# Mutating a minibinder against a bacterial MoaD/ThiS family protein

The target was a bacterial MoaD/ThiS family protein.

Target sequence: MPVTIEIPTAFRRFTDGAPRVDCTASTVAEALDTLTKRFPGLSRHVRDDSGQIRQFLNIYLNEEDIRFLGGESCALREGDRVLLVPSIAGGSGGC

Starting binder sequence: SKEEAKEFKKLVKEFKSLVKKMKELAKKLGEEYSEFIQYQEETLAEFEKEAASPLSKKRLRIYIKEAKKNIKVLEKEVKELESQ

Computed backbone of the complex, before any changes:
């Protein structure tokens, strides 16, 4: 599915200044993996050493926090927008 | 539209006040959050330059929502530190 990943200002130094990255992916997890393969400098800022999304990063799919959509395994549809948001609340959000 | 621009400016002002609050709280906790605060300030500066649109308003609302959550986390940490 063709989707758009919106890059936060703080990470644009790793995408050559691009504010958005288009990719083809079936899940949010695949989109993130495609993004970090294309821009290796982002790898450490998106996933920790165990392969989990870093605690200072929240992911939104079409304005919904993916933690309420089943996490990064949630499916993508054509034209979906994935927003990476730096956040402290990663460990305490939702509970 | 003029109404969209007015609403967007209002949201930018709200986000600015939230970024100020996060920075104030983070200073009490030392340097741990200084890079995160820099990210928030850079984001605010971008929104201050950005033209109002349905997409930019949607993004800004998400950043406002996250900023409010971040403030709650920071306030809790400051309260815990001050109670030691």
């Amino acid at each position: 599915m063709p989707v758009t990943i919106e890059i936060p200002t703080a990470f644009r130094r790793f995408t050559d200044g691009a504010p958005r990255v288009d990719c083809t992916a079936s899940t949010v997890a695949e989109a993130l993996d495609t993004l970090t393969k294309r821009f290796p400098g982002l790898s450490r800022h998106v996933r920790d050493d165990s392969g989990q999304i870093r605690q200072f990063l929240n992911i939104y799919l079409n304005e919904e926090d993916i933690r309420f959509l089943g996490g990064e395994s949630c499916a993508l549809r054509e034209g979906d927008r994935v927003l990476l948001v730096p956040s402290i609340a990663g460990g305490s959000g939702g509970c | 539209s003029k109404e969209e621009a007015k609403e967007f400016k209002k949201l930018v002002k709200e986000f600015k006040s939230l970024v100020k609050k996060m920075k104030e709280l983070a200073k009490k906790l030392g340097e741990e959050y200084s890079e995160f605060i820099q990210y928030q300030e850079e984001t605010l500066a971008e929104f201050e330059k950005e033209a109002a649109s349905p997409l930019s308003k949607k993004r800004l609302r998400i950043y406002i929502k996250e900023a409010k959550k971040n403030i709650k986390v920071l306030e809790k940490e400051v309260k815990e530190l001050e109670s030691q």

Every structure and binding outcome here was predicted by computer, and none was measured.

## Helix 3 and the target's C-terminal stretch

Design 1 carried Y63F in binder helix 3 and ranked about level with the starting sequence, which remained the baseline. Tyrosine had rested against target V85, while phenylalanine also reached target L83 and P86. In helix 2, binder Y39 picked up target P86 and binder E46 packed against target T9. The hydroxyl appeared dispensable on this nonpolar patch, but the extra contacts brought no clear gain.

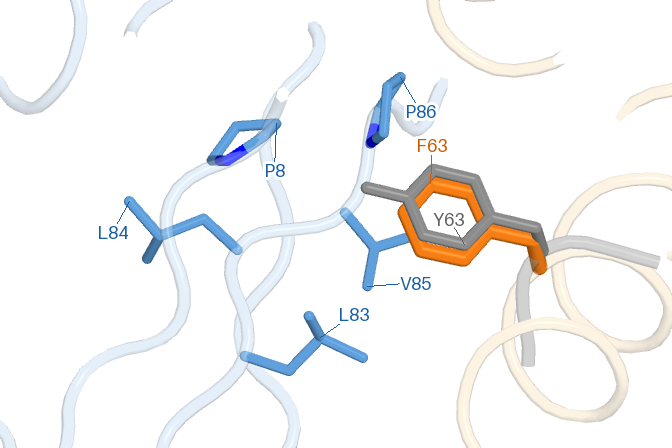
Y63F beside target L83, V85 and P86, with the old side chain in gray, the new one in orange and target residues in blue. Only one of the repeated predictions is pictured each time, with dashes for its possible hydrogen bonds; the description keeps to bonds found in a majority of the models.

Design 2 combined Y33F, K69L and L74N, and predicted binding was weaker. Binder Y33, in a loop, and L74, in helix 3, had both leaned on target I88, while binder K69 sat near the like charge of target R67. The variant could not be placed reliably. Putting polar asparagine against isoleucine may have hurt, although no mutation was isolated.

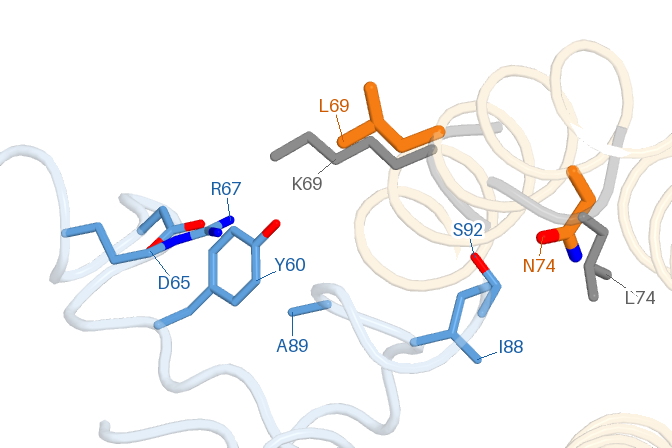
K69L and L74N with target R67, I88 and A89.

With L55F and E66L, both in helix 3, design 3 ranked lower. Binder L55 had lain against target R81. Binder E66 had hydrogen-bonded to target N58, Y60 and S87 and packed against target Y60 and V85. Leucine cannot make those bonds, but without a trustworthy pose, their loss could not be separated from a poor fit at either position.

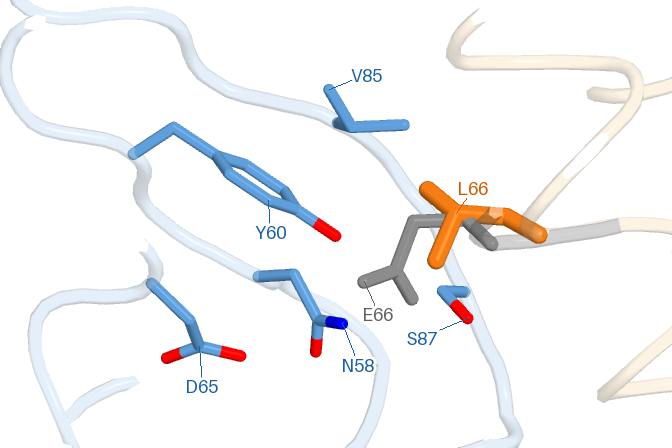
E66L among target N58, Y60, V85 and S87.

K65I, in design 4, was predicted to be tolerated, leaving the baseline unchanged. This helix 3 lysine had only grazed target Y60, and isoleucine made no lasting contact, as might be expected at the rim of an interface.

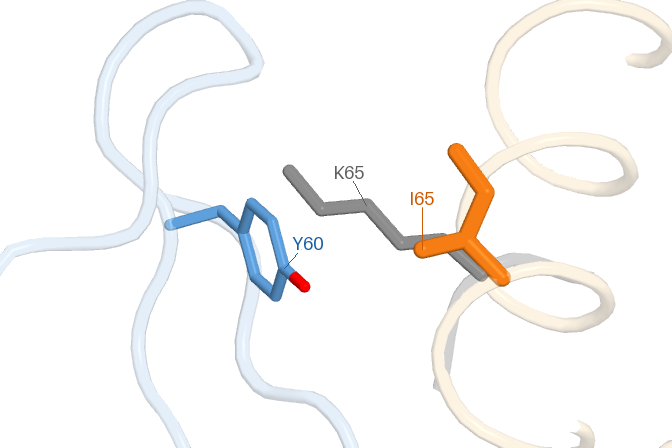
K65I next to target Y60.

## Helix 2 and the target's N-terminal region

Design 5 introduced E46Q in helix 2, with little change in predicted binding, and was not kept. Glutamate had formed a hydrogen bond to target T9 and a salt bridge with target R12, whereas glutamine simply rested on T9. Those polar contacts apparently contributed little, perhaps because water competes well for charged groups on a surface.

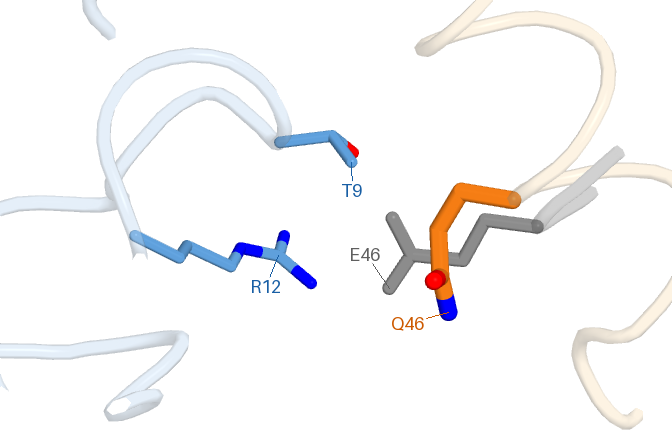
E46Q with target T9 and R12.

Design 6 brought together E46H, I62H and E66F, a set predicted to be damaging. Besides altering the polar contacts of binder E46 and E66, it replaced a helix 3 isoleucine nestled against target Y60, E63 and L83. No dependable pose emerged. A more polar ring at 62 or a bulky one at 66 could each have fitted badly around target Y60.

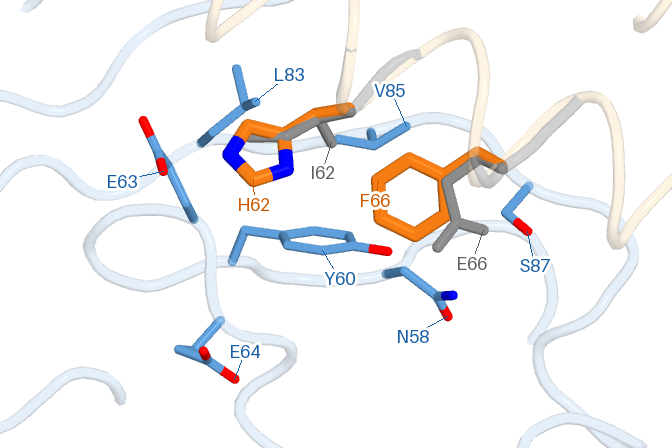
E66F and I62H, laid onto the earlier design's pose, with target N58, Y60, L83 and V85.

Predicted binding was stronger for design 7, whose only mutation was L55N. Leucine had packed against target R81, while asparagine hydrogen-bonded to target E6. Both target residues are charged and lie in strands, so a small amide plausibly suited this spot better than a hydrocarbon. This design became the baseline.

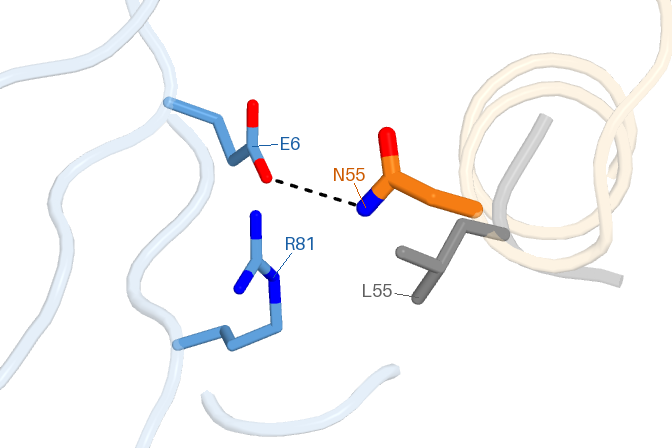
L55N near target E6 and R81.

## The middle of helix 3

Design 8 added Y63R and N70T and ranked below the new baseline. Arginine only brushed target P8, L83, L84 and V85, where tyrosine had packed against V85. Binder N70 had hydrogen-bonded to target S87 and the backbone of I88 and A89, but threonine kept only the packing against I88. Elsewhere, binder K65 settled against target Y60, and binder R59 was no longer near the like charge of target R12. A charge on the nonpolar patch or the lost hydrogen bonds could explain the decline.

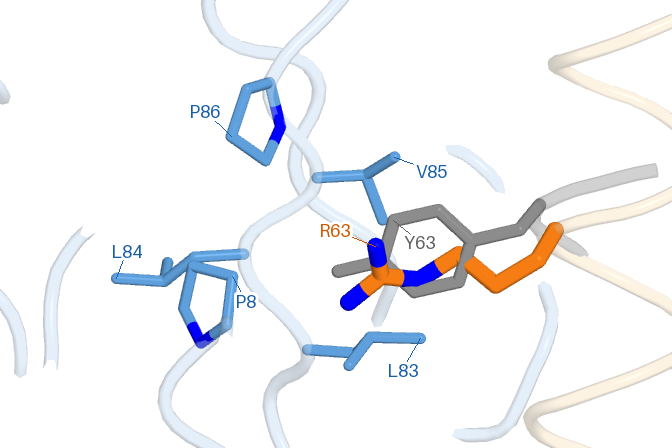
Y63R with target P8, L83, L84 and V85.

I62L and K69E, paired in design 9, were predicted to destabilize the complex. The binding geometry was uncertain, so no new contacts could be assigned. Leucine branches differently from isoleucine and may have fitted less well against target Y60 and L83. Glutamate at 69 removed a positive charge near target R67, but target D65 was also in the neighborhood, so the reversal offered no assured benefit.

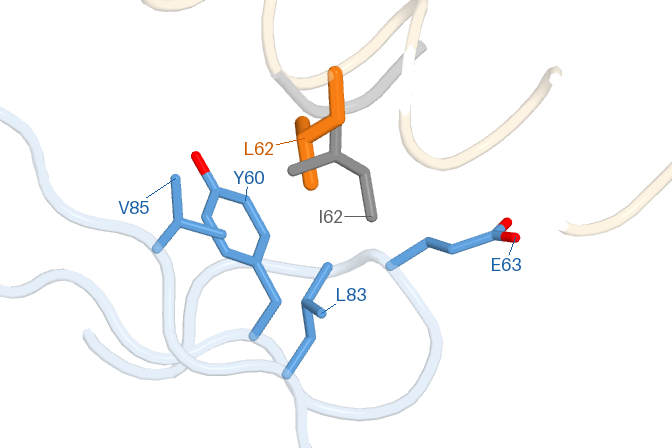
I62L beside target Y60, E63 and L83.

Design 10 carried E66F alone, and predicted binding was far weaker. The model found no convincing placement to succeed the one in which glutamate bonded to target N58, Y60 and S87. Here the mutation was isolated, although it changed size and polarity at once. One reasonable inference is that a rigid phenyl ring was too large for the space by target Y60 and V85.

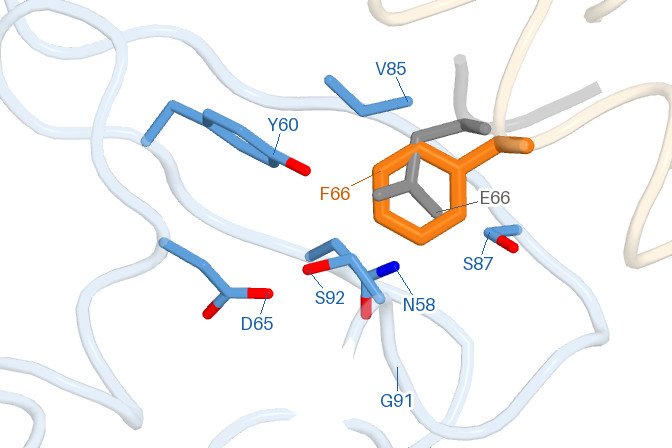
E66F among target N58, Y60, V85 and S87.

Design 11, with E32D, I62E and N70Y, ranked far lower and had no reliable pose. Binder E32, in a loop, had made no persistent target contact, making the other mutations likelier causes. Glutamate at 62 put a charge where isoleucine had met target L83 and acidic E63. Tyrosine at 70 replaced a compact amide that had bonded to the target's backbone.

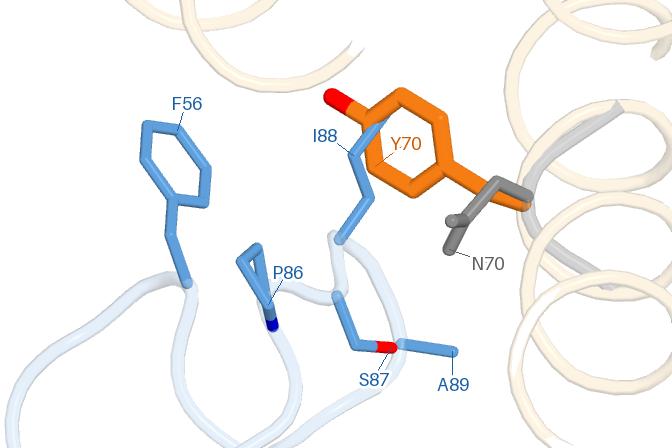
N70Y, laid onto the earlier design's pose, with target S87, I88 and A89.

## Helix 3 from target E63 to A89

In design 12, K58R and K72A were predicted to be advantageous, and both helix 3 mutations joined the baseline. Binder K58 had formed a salt bridge with target E63. Arginine kept the packing there without the bridge and sat near positively charged target R81. Position 72 had no stable contact before or after. Binder Q40 gained a hydrogen bond to the backbone of target P86 and binder K65 met target Y60, while binder N55 lost its bond to target E6. These mixed changes did not clearly explain the gain, though alanine's preference for helices may have helped.

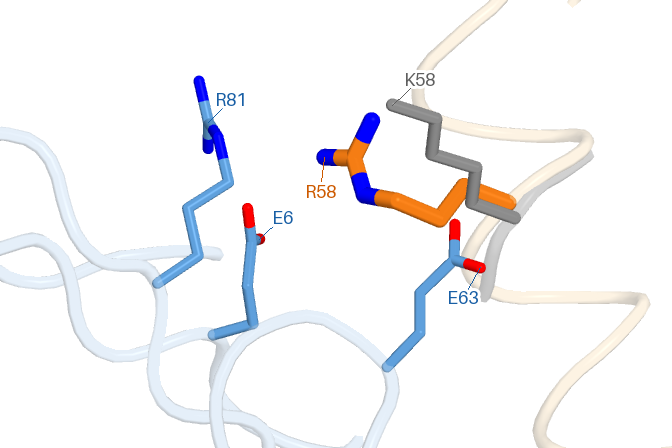
K58R with target E6, E63 and R81.

Design 13 added S17A, K69M and E77H, ranked higher and became the baseline. Binder positions 17, in helix 1, and 77, in helix 3, had no sustained target contact in either form. Methionine at 69 only skimmed target Y60 and A89, but it removed the charge near target R67, possibly easing repulsion. Binder N55 now hydrogen-bonded to target E6 and R81, and binder R61 formed a salt bridge with target E63. Meanwhile, binder Y33 lost contact with target F56, and binder F36 and Q40 with target P86. No single mutation could be credited.

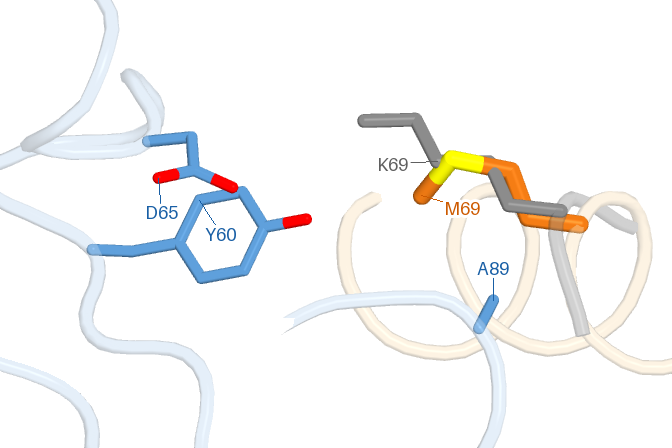
K69M near target Y60, D65 and A89.

R61K, Y63V and N70L made up design 14 and were predicted to be severely damaging. The original residues had supplied the salt bridge to target E63, packing on target V85 and hydrogen bonds to the target's S87–A89 loop. The variant's position was unresolved. Lysine retained the charge, so the shorter reach of valine and the loss of the amide at 70 seemed likelier explanations.

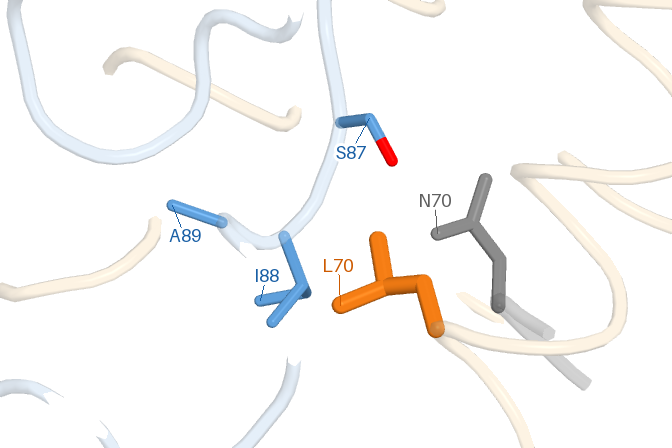
N70L beside target S87, I88 and A89.

For design 15, with I62M and V73A, predicted binding was much weaker. Binder I62 had sat against target Y60 and L83, and binder V73 against target A89. Both replacements were nonpolar, yet no credible pose resulted. Shape may have mattered at one or both sites, since methionine is more flexible than isoleucine and alanine covers less surface than valine.

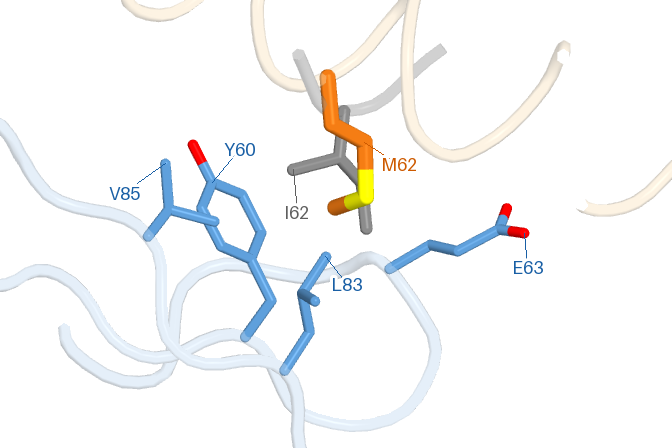
I62M with target Y60, L83 and V85.

## The patch around target V85 and its surroundings

Design 16 combined Y39G, Y63W and E66V, which together were predicted to stabilize the complex and were carried forward. Glycine gave up the helix 2 tyrosine's contacts with target A10 and P86. Tryptophan at 63 spread across target P8, V85 and P86, where tyrosine had met only V85. Valine at 66 kept the packing on target Y60 and V85, shedding both glutamate's hydrogen bonds and its charge near target D65. Binder R61 also lost its bridge to target E63, and binder N70 its bond to target S87.

Broader nonpolar packing and less repulsion may have outweighed these losses, although the individual contributions were unknown. The hydrogen bonds of binder E66 were evidently dispensable in this setting, suggesting that size or shape had been the difficulty with phenylalanine.

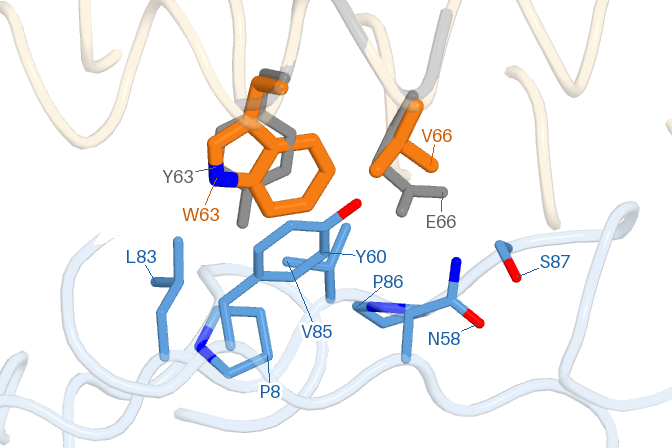
E66V and Y63W with target P8, Y60, V85 and P86.

H77A left design 17 ranked about the same and was not adopted. Neither side chain engaged the target consistently. Binder V73 lost its contact with target I88 at no evident cost.

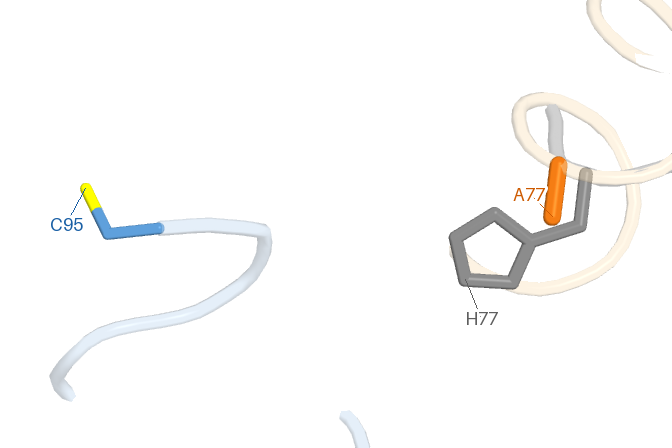
H77A shown with target C95.

Design 18 carried N55Q, R58K and W63Y and ranked far below the baseline. Binder N55 had hydrogen-bonded to target R81, which the longer glutamine scarcely met. In this baseline, binder R58 had formed a salt bridge with target E6 and a hydrogen bond to the backbone of target N62, and lysine exchanged these for a bridge to target E63. Tyrosine at 63 touched target L83 and V85 but gave up P8 and P86.

Binder R59 also lost packing on target E6. New contacts from binder I62 to target E63, and from binder V66 and N70 to target S87, did not compensate. Any of the mutations could have contributed to the drop.

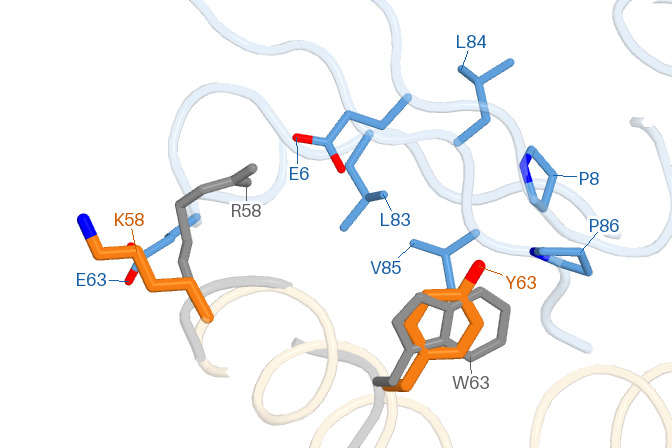
W63Y and R58K with target E6, P8, E63, V85 and P86.

## The whole interface

Design 16 was the best overall and ranked far higher than the start. It carried S17A, Y39G, L55N, K58R, Y63W, E66V, K69M, K72A and E77H, and its interface was predicted with confidence.

Final binder sequence: SKEEAKEFKKLVKEFKALVKKMKELAKKLGEEYSEFIQGQEETLAEFEKEAASPNSKRRLRIWIKVAKMNIAVLEKHVKELESQ

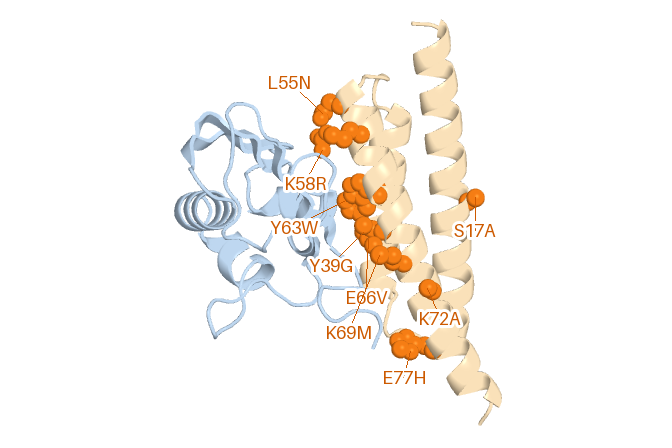
The whole final complex, with the target in pale blue, the binder in pale orange and side chains that differ from the start as orange spheres.

The predictions favored an interface carried by binder helix 3, with a nonpolar center. That meant isoleucine at 62 against target Y60 and L83, a broad aromatic at 63 over target P8, V85 and P86, and compact valine at 66 against target Y60 and V85. On one side, they favored asparagine at 70 bonding to the backbone of target I88 and A89, with binder Y33, F36, V73 and L74 gathered around I88. On the other, they favored a small amide at 55, alongside arginines at 58 and 59, facing the charged target patch of E6, E63 and R81.

Binder positions 46, 65 and 77 tolerated the single mutations tried. The clearest thing the predictions disfavored was phenylalanine at 66. On the less certain evidence of combined mutations, they also argued against replacing binder I62 or N70, and against a small or charged side chain at 63.